Nanobody design against a conserved Clostridium protein

One isoleucine, on a strand of the target, is touched by all three binding loops (CDRs) of the starting nanobody. The target is a conserved protein from Clostridium, or possibly one domain of it. All structures and outcomes here come from a computer model, and none has been tested experimentally.

Target: MVIENLMKTKLGDSKKSNYFYRLIKNNLDIICRWDIVQIQSYGIEIERQDIFNEKLVDICRDCVKNISPDRYKVHNLLRLLYTKEVSPIHLVDIIGDYVDDYAMDFDKQIKTMAY

Starting nanobody: QVQLVESGGGLVQAGGSLRLSCAASGRTGYINIIGWFRQAPGKEREIVGAITWSVGPTYYADSVRGRVTISRDYAQNTVYLQMNSLKPEDTAVYYCAALTYIYGGPIGVPADYAYWGQGTQVTVSS

Backbone model:
Amino acid sequence: MVIENLMKTKLGDSKKSNYFYRLIKNNLDIICRWDIVQIQSYGIEIERQDIFNEKLVDICRDCVKNISPDRYKVHNLLRLLYTKEVSPIHLVDIIGDYVDDYAMDFDKQIKTMAY
Amino acid sequence: QVQLVESGGGLVQAGGSLRLSCAASGRTGYINIIGWFRQAPGKEREIVGAITWSVGPTYYADSVRGRVTISRDYAQNTVYLQMNSLKPEDTAVYYCAALTYIYGGPIGVPADYAYWGQGTQVTVSS
């Protein structure tokens, strides 16, 4: 479910590129105390639409669905990607620098879900 | 890309034990869950158990609970499936698979796992 959407447009000769930076809300299965439970998770989708002479000629999209259960952390990352004008083709590589830290966020939330 | 390679399958008598290995390489930082699945002849692939890659919590299907243990060697990026008290109905091709943070999905659903090993045959004789 898309819960935030930032848009930025880049213009050129007869060409327009619309970039969308979306915060995605998901459920994530995790293992807790020998059982499978669901927690809320937040991810990022980046989409670029290329428009030539007012016609849509290409769409490039990529997504990492499960970055952190902390909406605030993922929102801050979304704003950074928006500010740096990150292309969809770089999303997975850039998120890779943060994945170990974010795995710890999921583990911490599991621990707070005690009976 | 994540690459997974199983090993350790073979023939064993009922009541025996066997340890399977799943070596992971490539972009392992995105792995959330390593799942062990099995497929007996004429049956659909089913989950045996799973382990959280980062910190090690484990889940086991009811049919094998108490008889199997999943563990990880962090230095070797290898996950093990230790099977004890083996029964003829445990005969199957065993697979390891990776569920990533990129896509997610239900832990018990094979279709949601992005990366799979080649499989290793386990045959349990009477």

Residues are numbered sequentially along each chain, without an antibody numbering scheme. The isoleucine is target Ile31, contacted by binder Ile33, Pro57, Tyr59 and Ile107. Binder Tyr101 and Ile102 make backbone hydrogen bonds with target Asn66 and Lys65, while binder Arg27 and Tyr30 meet a helical stretch bearing acidic and nonpolar residues. Each mutant is a modified nanobody, made from and compared with the parent, the best design so far.

1. Gly29 to Asn in CDR1, with Tyr101 to Gly and Tyr103 to Trp in CDR3, is predicted to impair binding severely. The model cannot place this mutant reliably. In the parent, Gly29 and Tyr103 only graze the target, whereas Tyr101 rests against target Asn66, Val99, Ala103 and Phe106. Losing that ring is the likeliest cause, although the substitutions are not separated.

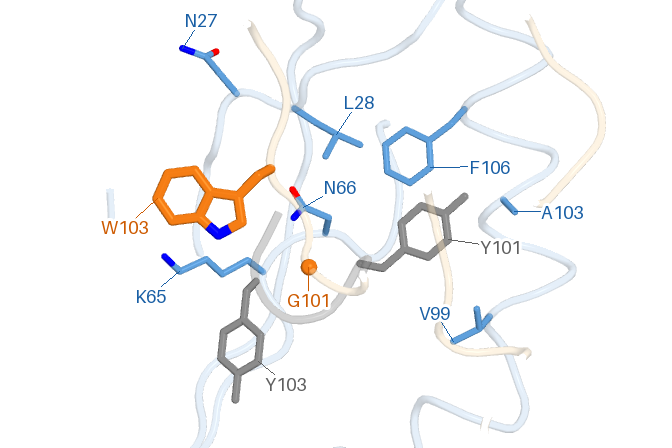
Tyr101 to Gly and Tyr103 to Trp, overlaid on the parent's pose near target Asn66, Val99 and Phe106, with old side chains gray, new ones orange and target residues blue. In every panel, a dashed line is a polar contact in that particular model; the discussion ignores those that don't recur across predictions.

2. With Tyr30 to Trp in CDR1 and Pro106 to Ser in CDR3, predicted affinity increases. Trp30 still lies against target Val92 and Gly96, though without tyrosine's hydrogen bonds to their backbone or its contacts with Ile95 and Val99. Binder Arg27 gains salt bridges to target Asp97 and Asp100, and position 106 stays peripheral. CDR1 may sit more favorably, but neither substitution is isolated. This mutant becomes the parent.

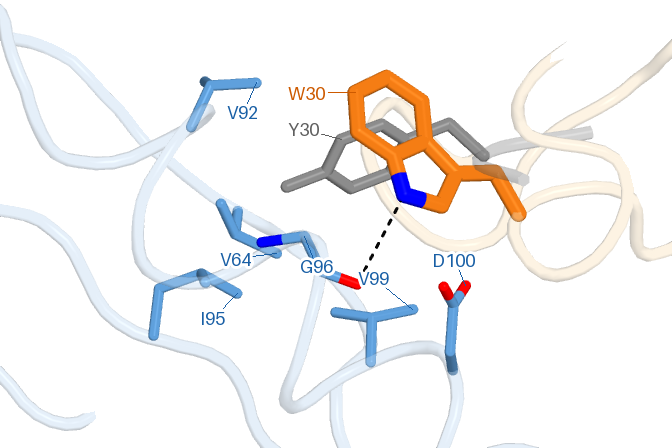
Tyr30 to Trp beside target Val92, Gly96 and Val99.

3. Pro57 to Ser, in CDR2, leaves predicted affinity essentially unchanged. Serine touches target Ile31 as proline does, so the ring seems dispensable. Binder Arg27 loses its salt bridge to target Asp100 at no evident cost. The parent is kept.

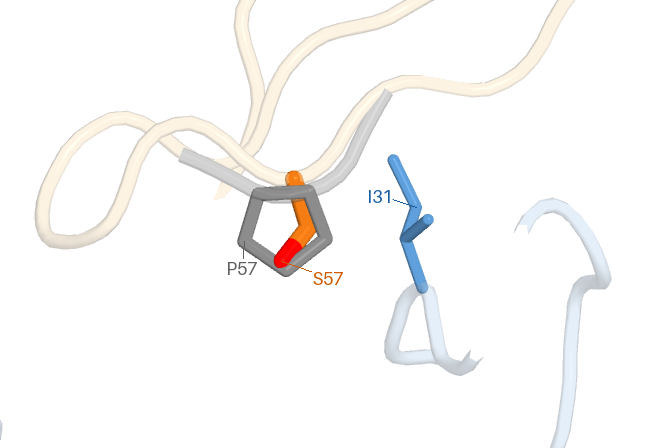
Pro57 to Ser beside target Ile31.

4. Val55 to Gly, also in CDR2, is about level with the parent by the score and is not adopted. Valine leans on target Asp107, and glycine makes no lasting contact. A nonpolar group against an acidic residue probably contributes little.

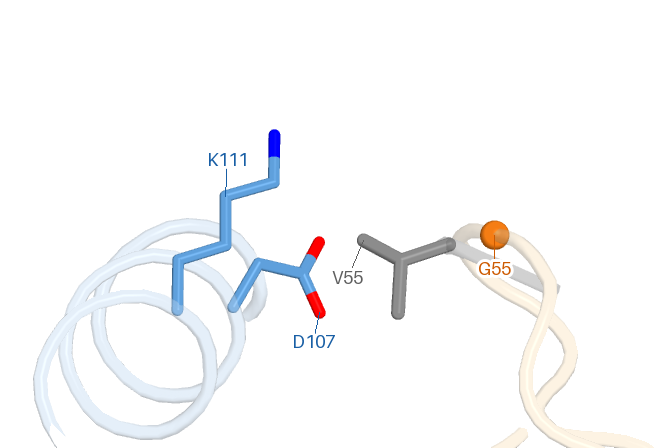
Val55 to Gly near target Asp107 and Lys111.

5. Predicted affinity decreases sharply with Ala50 to Arg in CDR2 plus Ile102 to Met and Tyr103 to Phe in CDR3. Met102 keeps isoleucine's contacts with target Val64, Lys65 and Val99 and adds others, while Phe103 reaches target Val92. However, binder Val55 and Tyr59 lose their packing. A long, charged arginine near the nonpolar target Ile31 and Ile36 may dislodge CDR2.

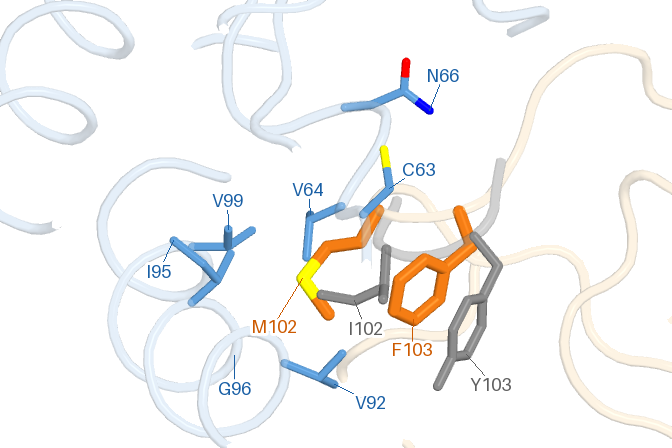
Ile102 to Met and Tyr103 to Phe near target Val64, Val92 and Val99.

6. The mutant combining Pro57 to Leu in CDR2 and Ile107 to Tyr in CDR3 is far inferior by the score. Leu57 still touches target Ile31. Tyr107 retains the backbone hydrogen bond to target Asp29 and contact with Ile36, but no longer packs against Asp29 or Ile30. The ring may be too bulky here, though leucine could share the blame.

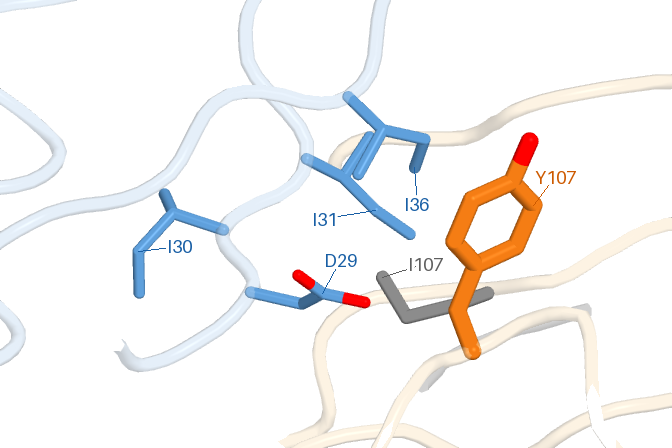
Ile107 to Tyr beside target Asp29, Ile30 and Ile36.

7. Trp30 to Tyr in CDR1, together with Ile102 to Leu in CDR3, is predicted to impair binding. Tyrosine recovers its original hydrogen bonds, and binder Arg27 trades target Asp97 and Asp100 for Asp93. Leu102 touches target Val92 in place of Val99. The result fits a preference for tryptophan at position 30, but the leucine prevents a clean comparison.

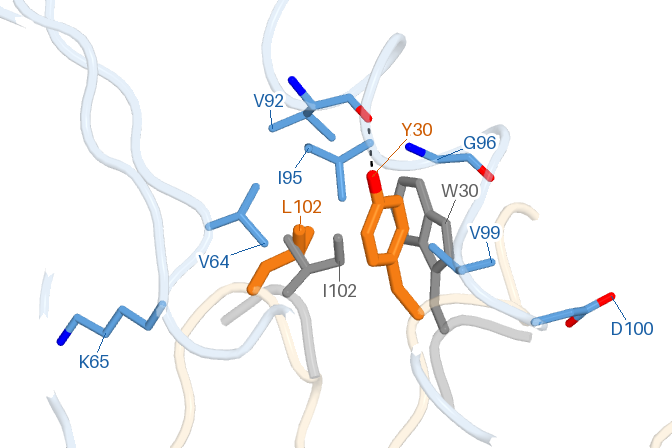
Trp30 to Tyr and Ile102 to Leu near target Val64, Val92 and Gly96.

8. Thr52 to Gln, in CDR2, is predicted to improve binding. Threonine only brushes target Ile31. The longer glutamine hydrogen bonds to that residue's backbone and packs against target Ile30 and Ile110, and binder Val55 now reaches Ile110 too. Glutamine probably suits this spot because its methylene groups can meet isoleucines while its amide finds a polar partner. This single substitution is carried forward.

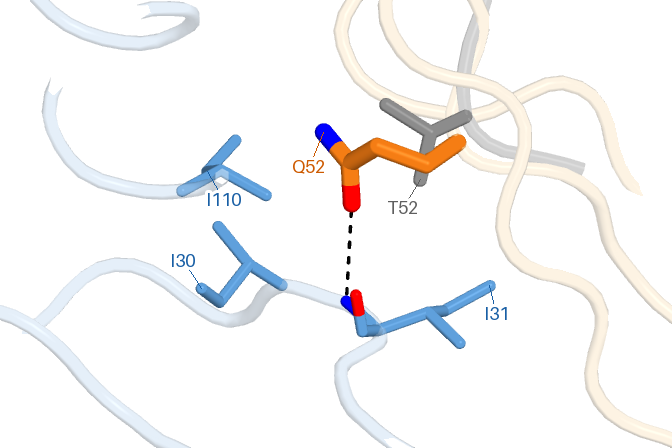
Thr52 to Gln among target Ile30, Ile31 and Ile110.

9. Tyr59 to Ile in CDR2 and Tyr103 to Asn in CDR3 make no appreciable difference to predicted affinity. Ile59 keeps tyrosine's contacts with target Ile31 and Ile36 and adds Trp34 and Asp35. Asn103, like tyrosine, only skims target Lys65. Neither position appears to require an aromatic ring, and the parent stays.

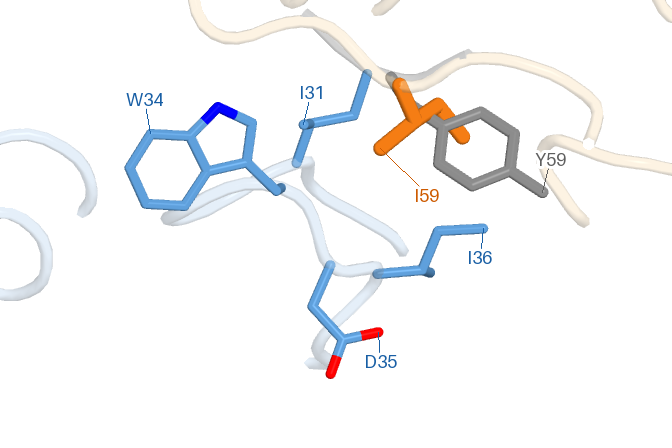
Tyr59 to Ile beside target Ile31, Trp34, Asp35 and Ile36.

10. Pro57 to Ser, now in the Gln52 parent, roughly ties by the score. The CDR2 contact with target Ile31 survives, while binder Val55 slips off target Asp107. Both observations agree with mutants 3 and 4, and proline is retained.

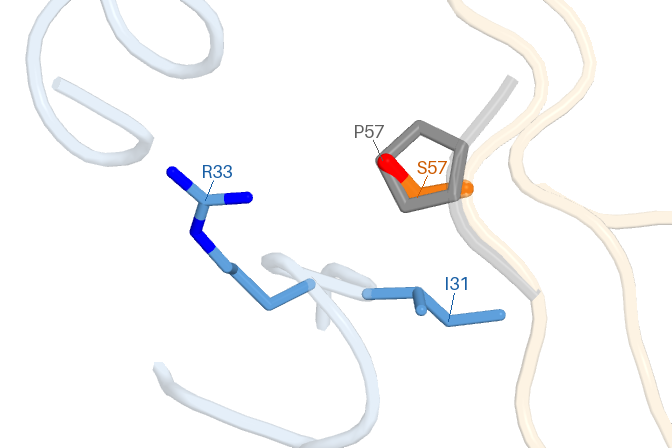
Pro57 to Ser near target Ile31 and Arg33.

11. Ile33 to Phe in CDR1, with Ile102 to Leu and Tyr103 to Trp in CDR3, is predicted to impair binding greatly. Leu102 preserves isoleucine's contacts, and Trp103 remains marginal. Phe33 spreads from target Ile31 onto Asp29 and Ile30, while binder Gln52 and Ile107 both lose Ile30. The ring may crowd its neighbors off the strand, though it is not tested alone.

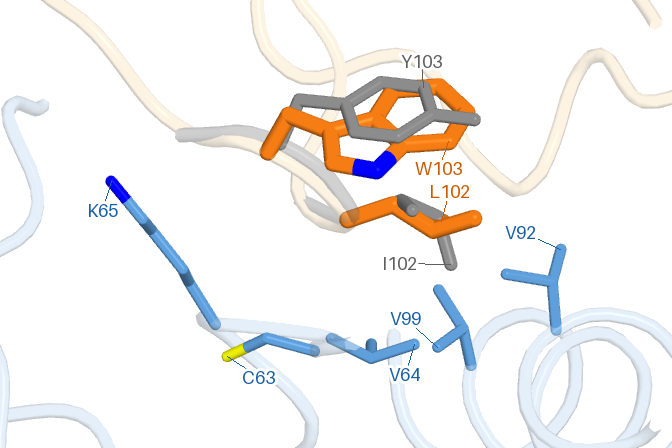
Ile102 to Leu and Tyr103 to Trp near target Val64, Lys65 and Val99.

12. When Val55 in CDR2 becomes Trp, predicted affinity decreases. Valine sits against target Asp107, Ile110 and Lys111, and tryptophan keeps only Ile110. Binder Ile107 also loses target Ile30. Since glycine was tolerated in an earlier parent, excess bulk is a likelier explanation than the missing valine contacts.

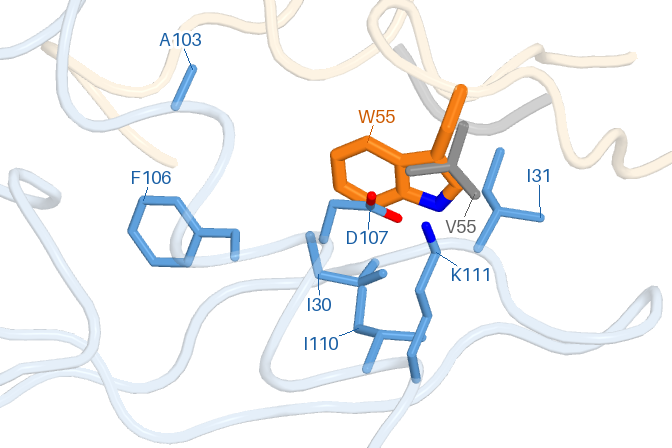
Val55 to Trp beside target Asp107, Ile110 and Lys111.

13. Arg27 to Asn in CDR1 and Gln52 to Tyr in CDR2 give a mutant that is greatly inferior by the score. Asn27 cannot replace the salt bridges to target Asp97 and Asp100. Tyr52 still touches target Ile110 and hydrogen bonds to Asp107, but gives up Ile30 and the Ile31 backbone. Either loss could matter, and the second undoes much of what mutant 8 gained.

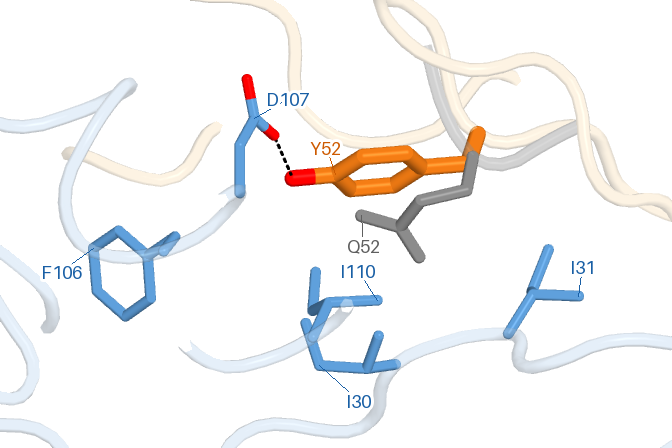
Gln52 to Tyr near target Ile30, Ile31, Asp107 and Ile110.

14. Predicted affinity increases with Ser54 to Asn and Tyr59 to Trp in CDR2 plus Ile107 to Ala in CDR3. Asn54 keeps serine's hydrogen bond to target Asp107 and adds packing there. Trp59 covers target Asp35 as well as Ile31 and Ile36. Ala107 sheds packing against target Asp29, Ile30 and Ile31 but retains Ile36 and the backbone bond to Asp29, so lost packing alone probably does not explain mutant 6. All three substitutions enter the parent, their separate contributions unknown.

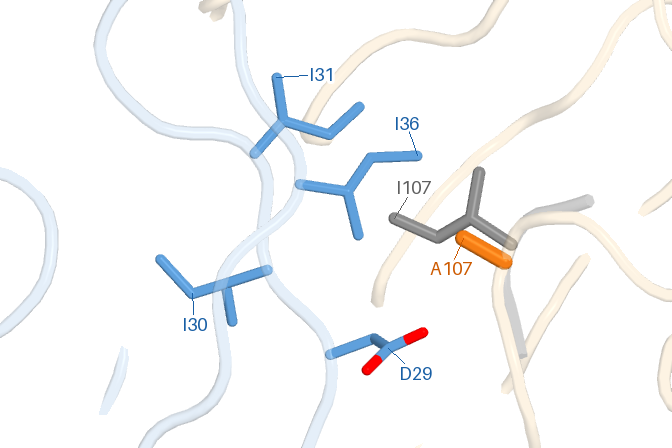
Ile107 to Ala beside target Asp29, Ile30, Ile31 and Ile36.

15. Pairing Val55 to Tyr in CDR2 with Gly105 to Phe in CDR3 is inferior by the score. Tyr55 keeps target Asp107 and Lys111 but loses Ile110. Phe105 makes contacts that glycine lacks, with target Asn26, Lys65 and Asn66, yet binder Gln52 comes away from target Ile30 and Ile110. As in mutant 12, a large ring at position 55 may fit poorly, although Phe105 could also be responsible.

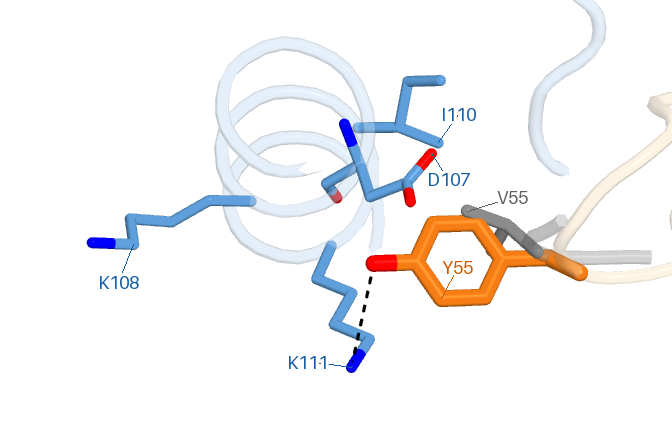
Val55 to Tyr near target Asp107, Ile110 and Lys111.

16. Arg27 to Gly, in CDR1, has no clear effect on predicted affinity. The salt bridges to target Asp97 and Asp100 vanish, and binder Trp30 shifts from target Val92 toward Val64 and Ile95. Salt bridges often yield little net benefit when they compete with water. This points to Tyr52 as the likelier problem in mutant 13. The parent keeps its arginine.

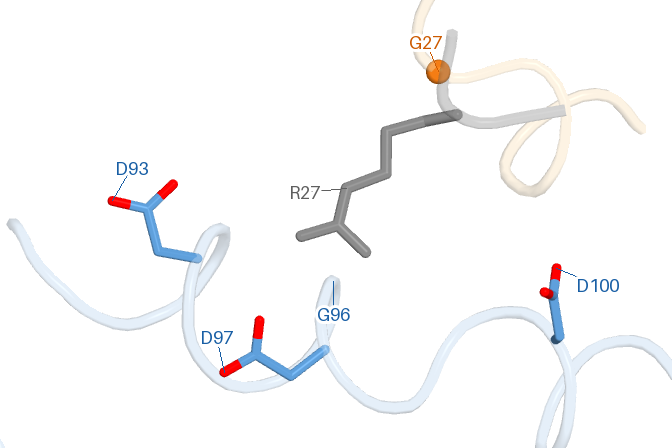
Arg27 to Gly near target Asp97 and Asp100.

17. With Trp30 to Asp in CDR1 and Ile51 to Ala and Thr58 to Lys in CDR2, predicted affinity decreases steeply. No dependable binding arrangement emerges. Ile51 and Thr58 hardly meet the target in the parent, but Trp30 covers target Val92, Gly96 and Val99 and hydrogen bonds to Asp100 and the Gly96 backbone. Aspartate would remove that cover and bring a negative charge near target Asp100, a plausible cause that is not isolated.

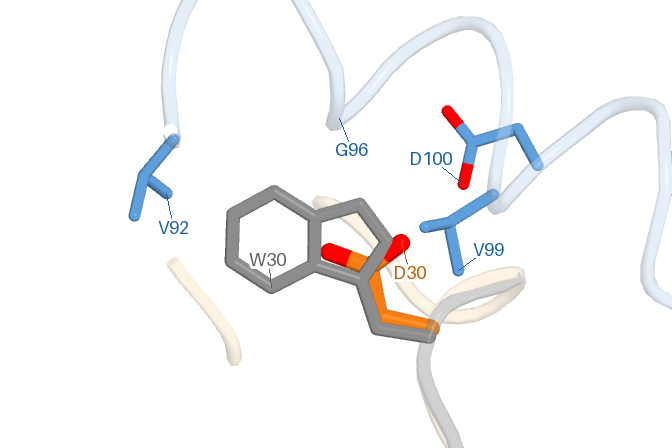
Trp30 to Asp, overlaid on the parent's pose near target Val92, Gly96, Val99 and Asp100.

Mutant 14 is the best design overall, far superior to the start by the score, with a confidently modelled interface. It carries Tyr30 to Trp, Thr52 to Gln, Ser54 to Asn, Tyr59 to Trp, Pro106 to Ser and Ile107 to Ala.

Final nanobody: QVQLVESGGGLVQAGGSLRLSCAASGRTGWINIIGWFRQAPGKEREIVGAIQWNVGPTWYADSVRGRVTISRDYAQNTVYLQMNSLKPEDTAVYYCAALTYIYGGSAGVPADYAYWGQGTQVTVSS

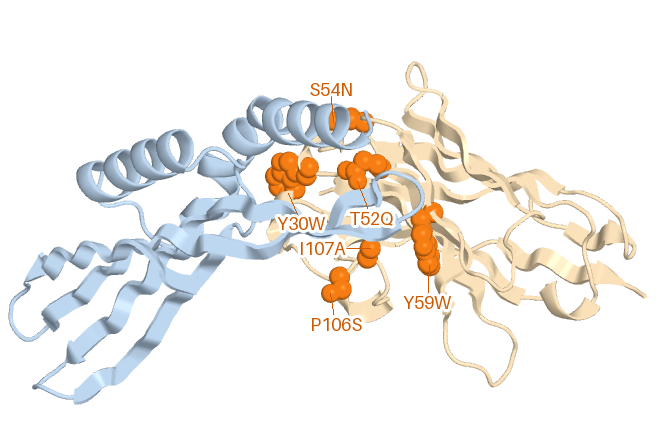
The final complex, with the target pale blue, the binder pale orange and side chains that differ from the start as orange spheres.

The predictions favor a binder that covers the target's nonpolar patches while pairing with its backbone. The best-supported choice is glutamine at binder position 52, reaching target Ile30, Ile110 and the Ile31 backbone. Aromatic rings appear to suit position 30, over target Val92, Gly96 and Val99, and position 101, against Val99 and Phe106. Isoleucines at 33 and 102 and a hydrophobic residue at 59 add further packing, and a small polar residue at 54 meets target Asp107. CDR3 supplies backbone hydrogen bonds to target Asp29, Lys65 and Asn66, with alanine sufficient at 107.

Binder positions 27 and 57 seem more forgiving. The predictions disfavor tryptophan at 55 and, on weaker evidence from combined substitutions, large rings at 33, 52 and 107, arginine at 50, and removal of the rings at 30 and 101. Extra contacts are a poor guide when they displace ones the binder already makes.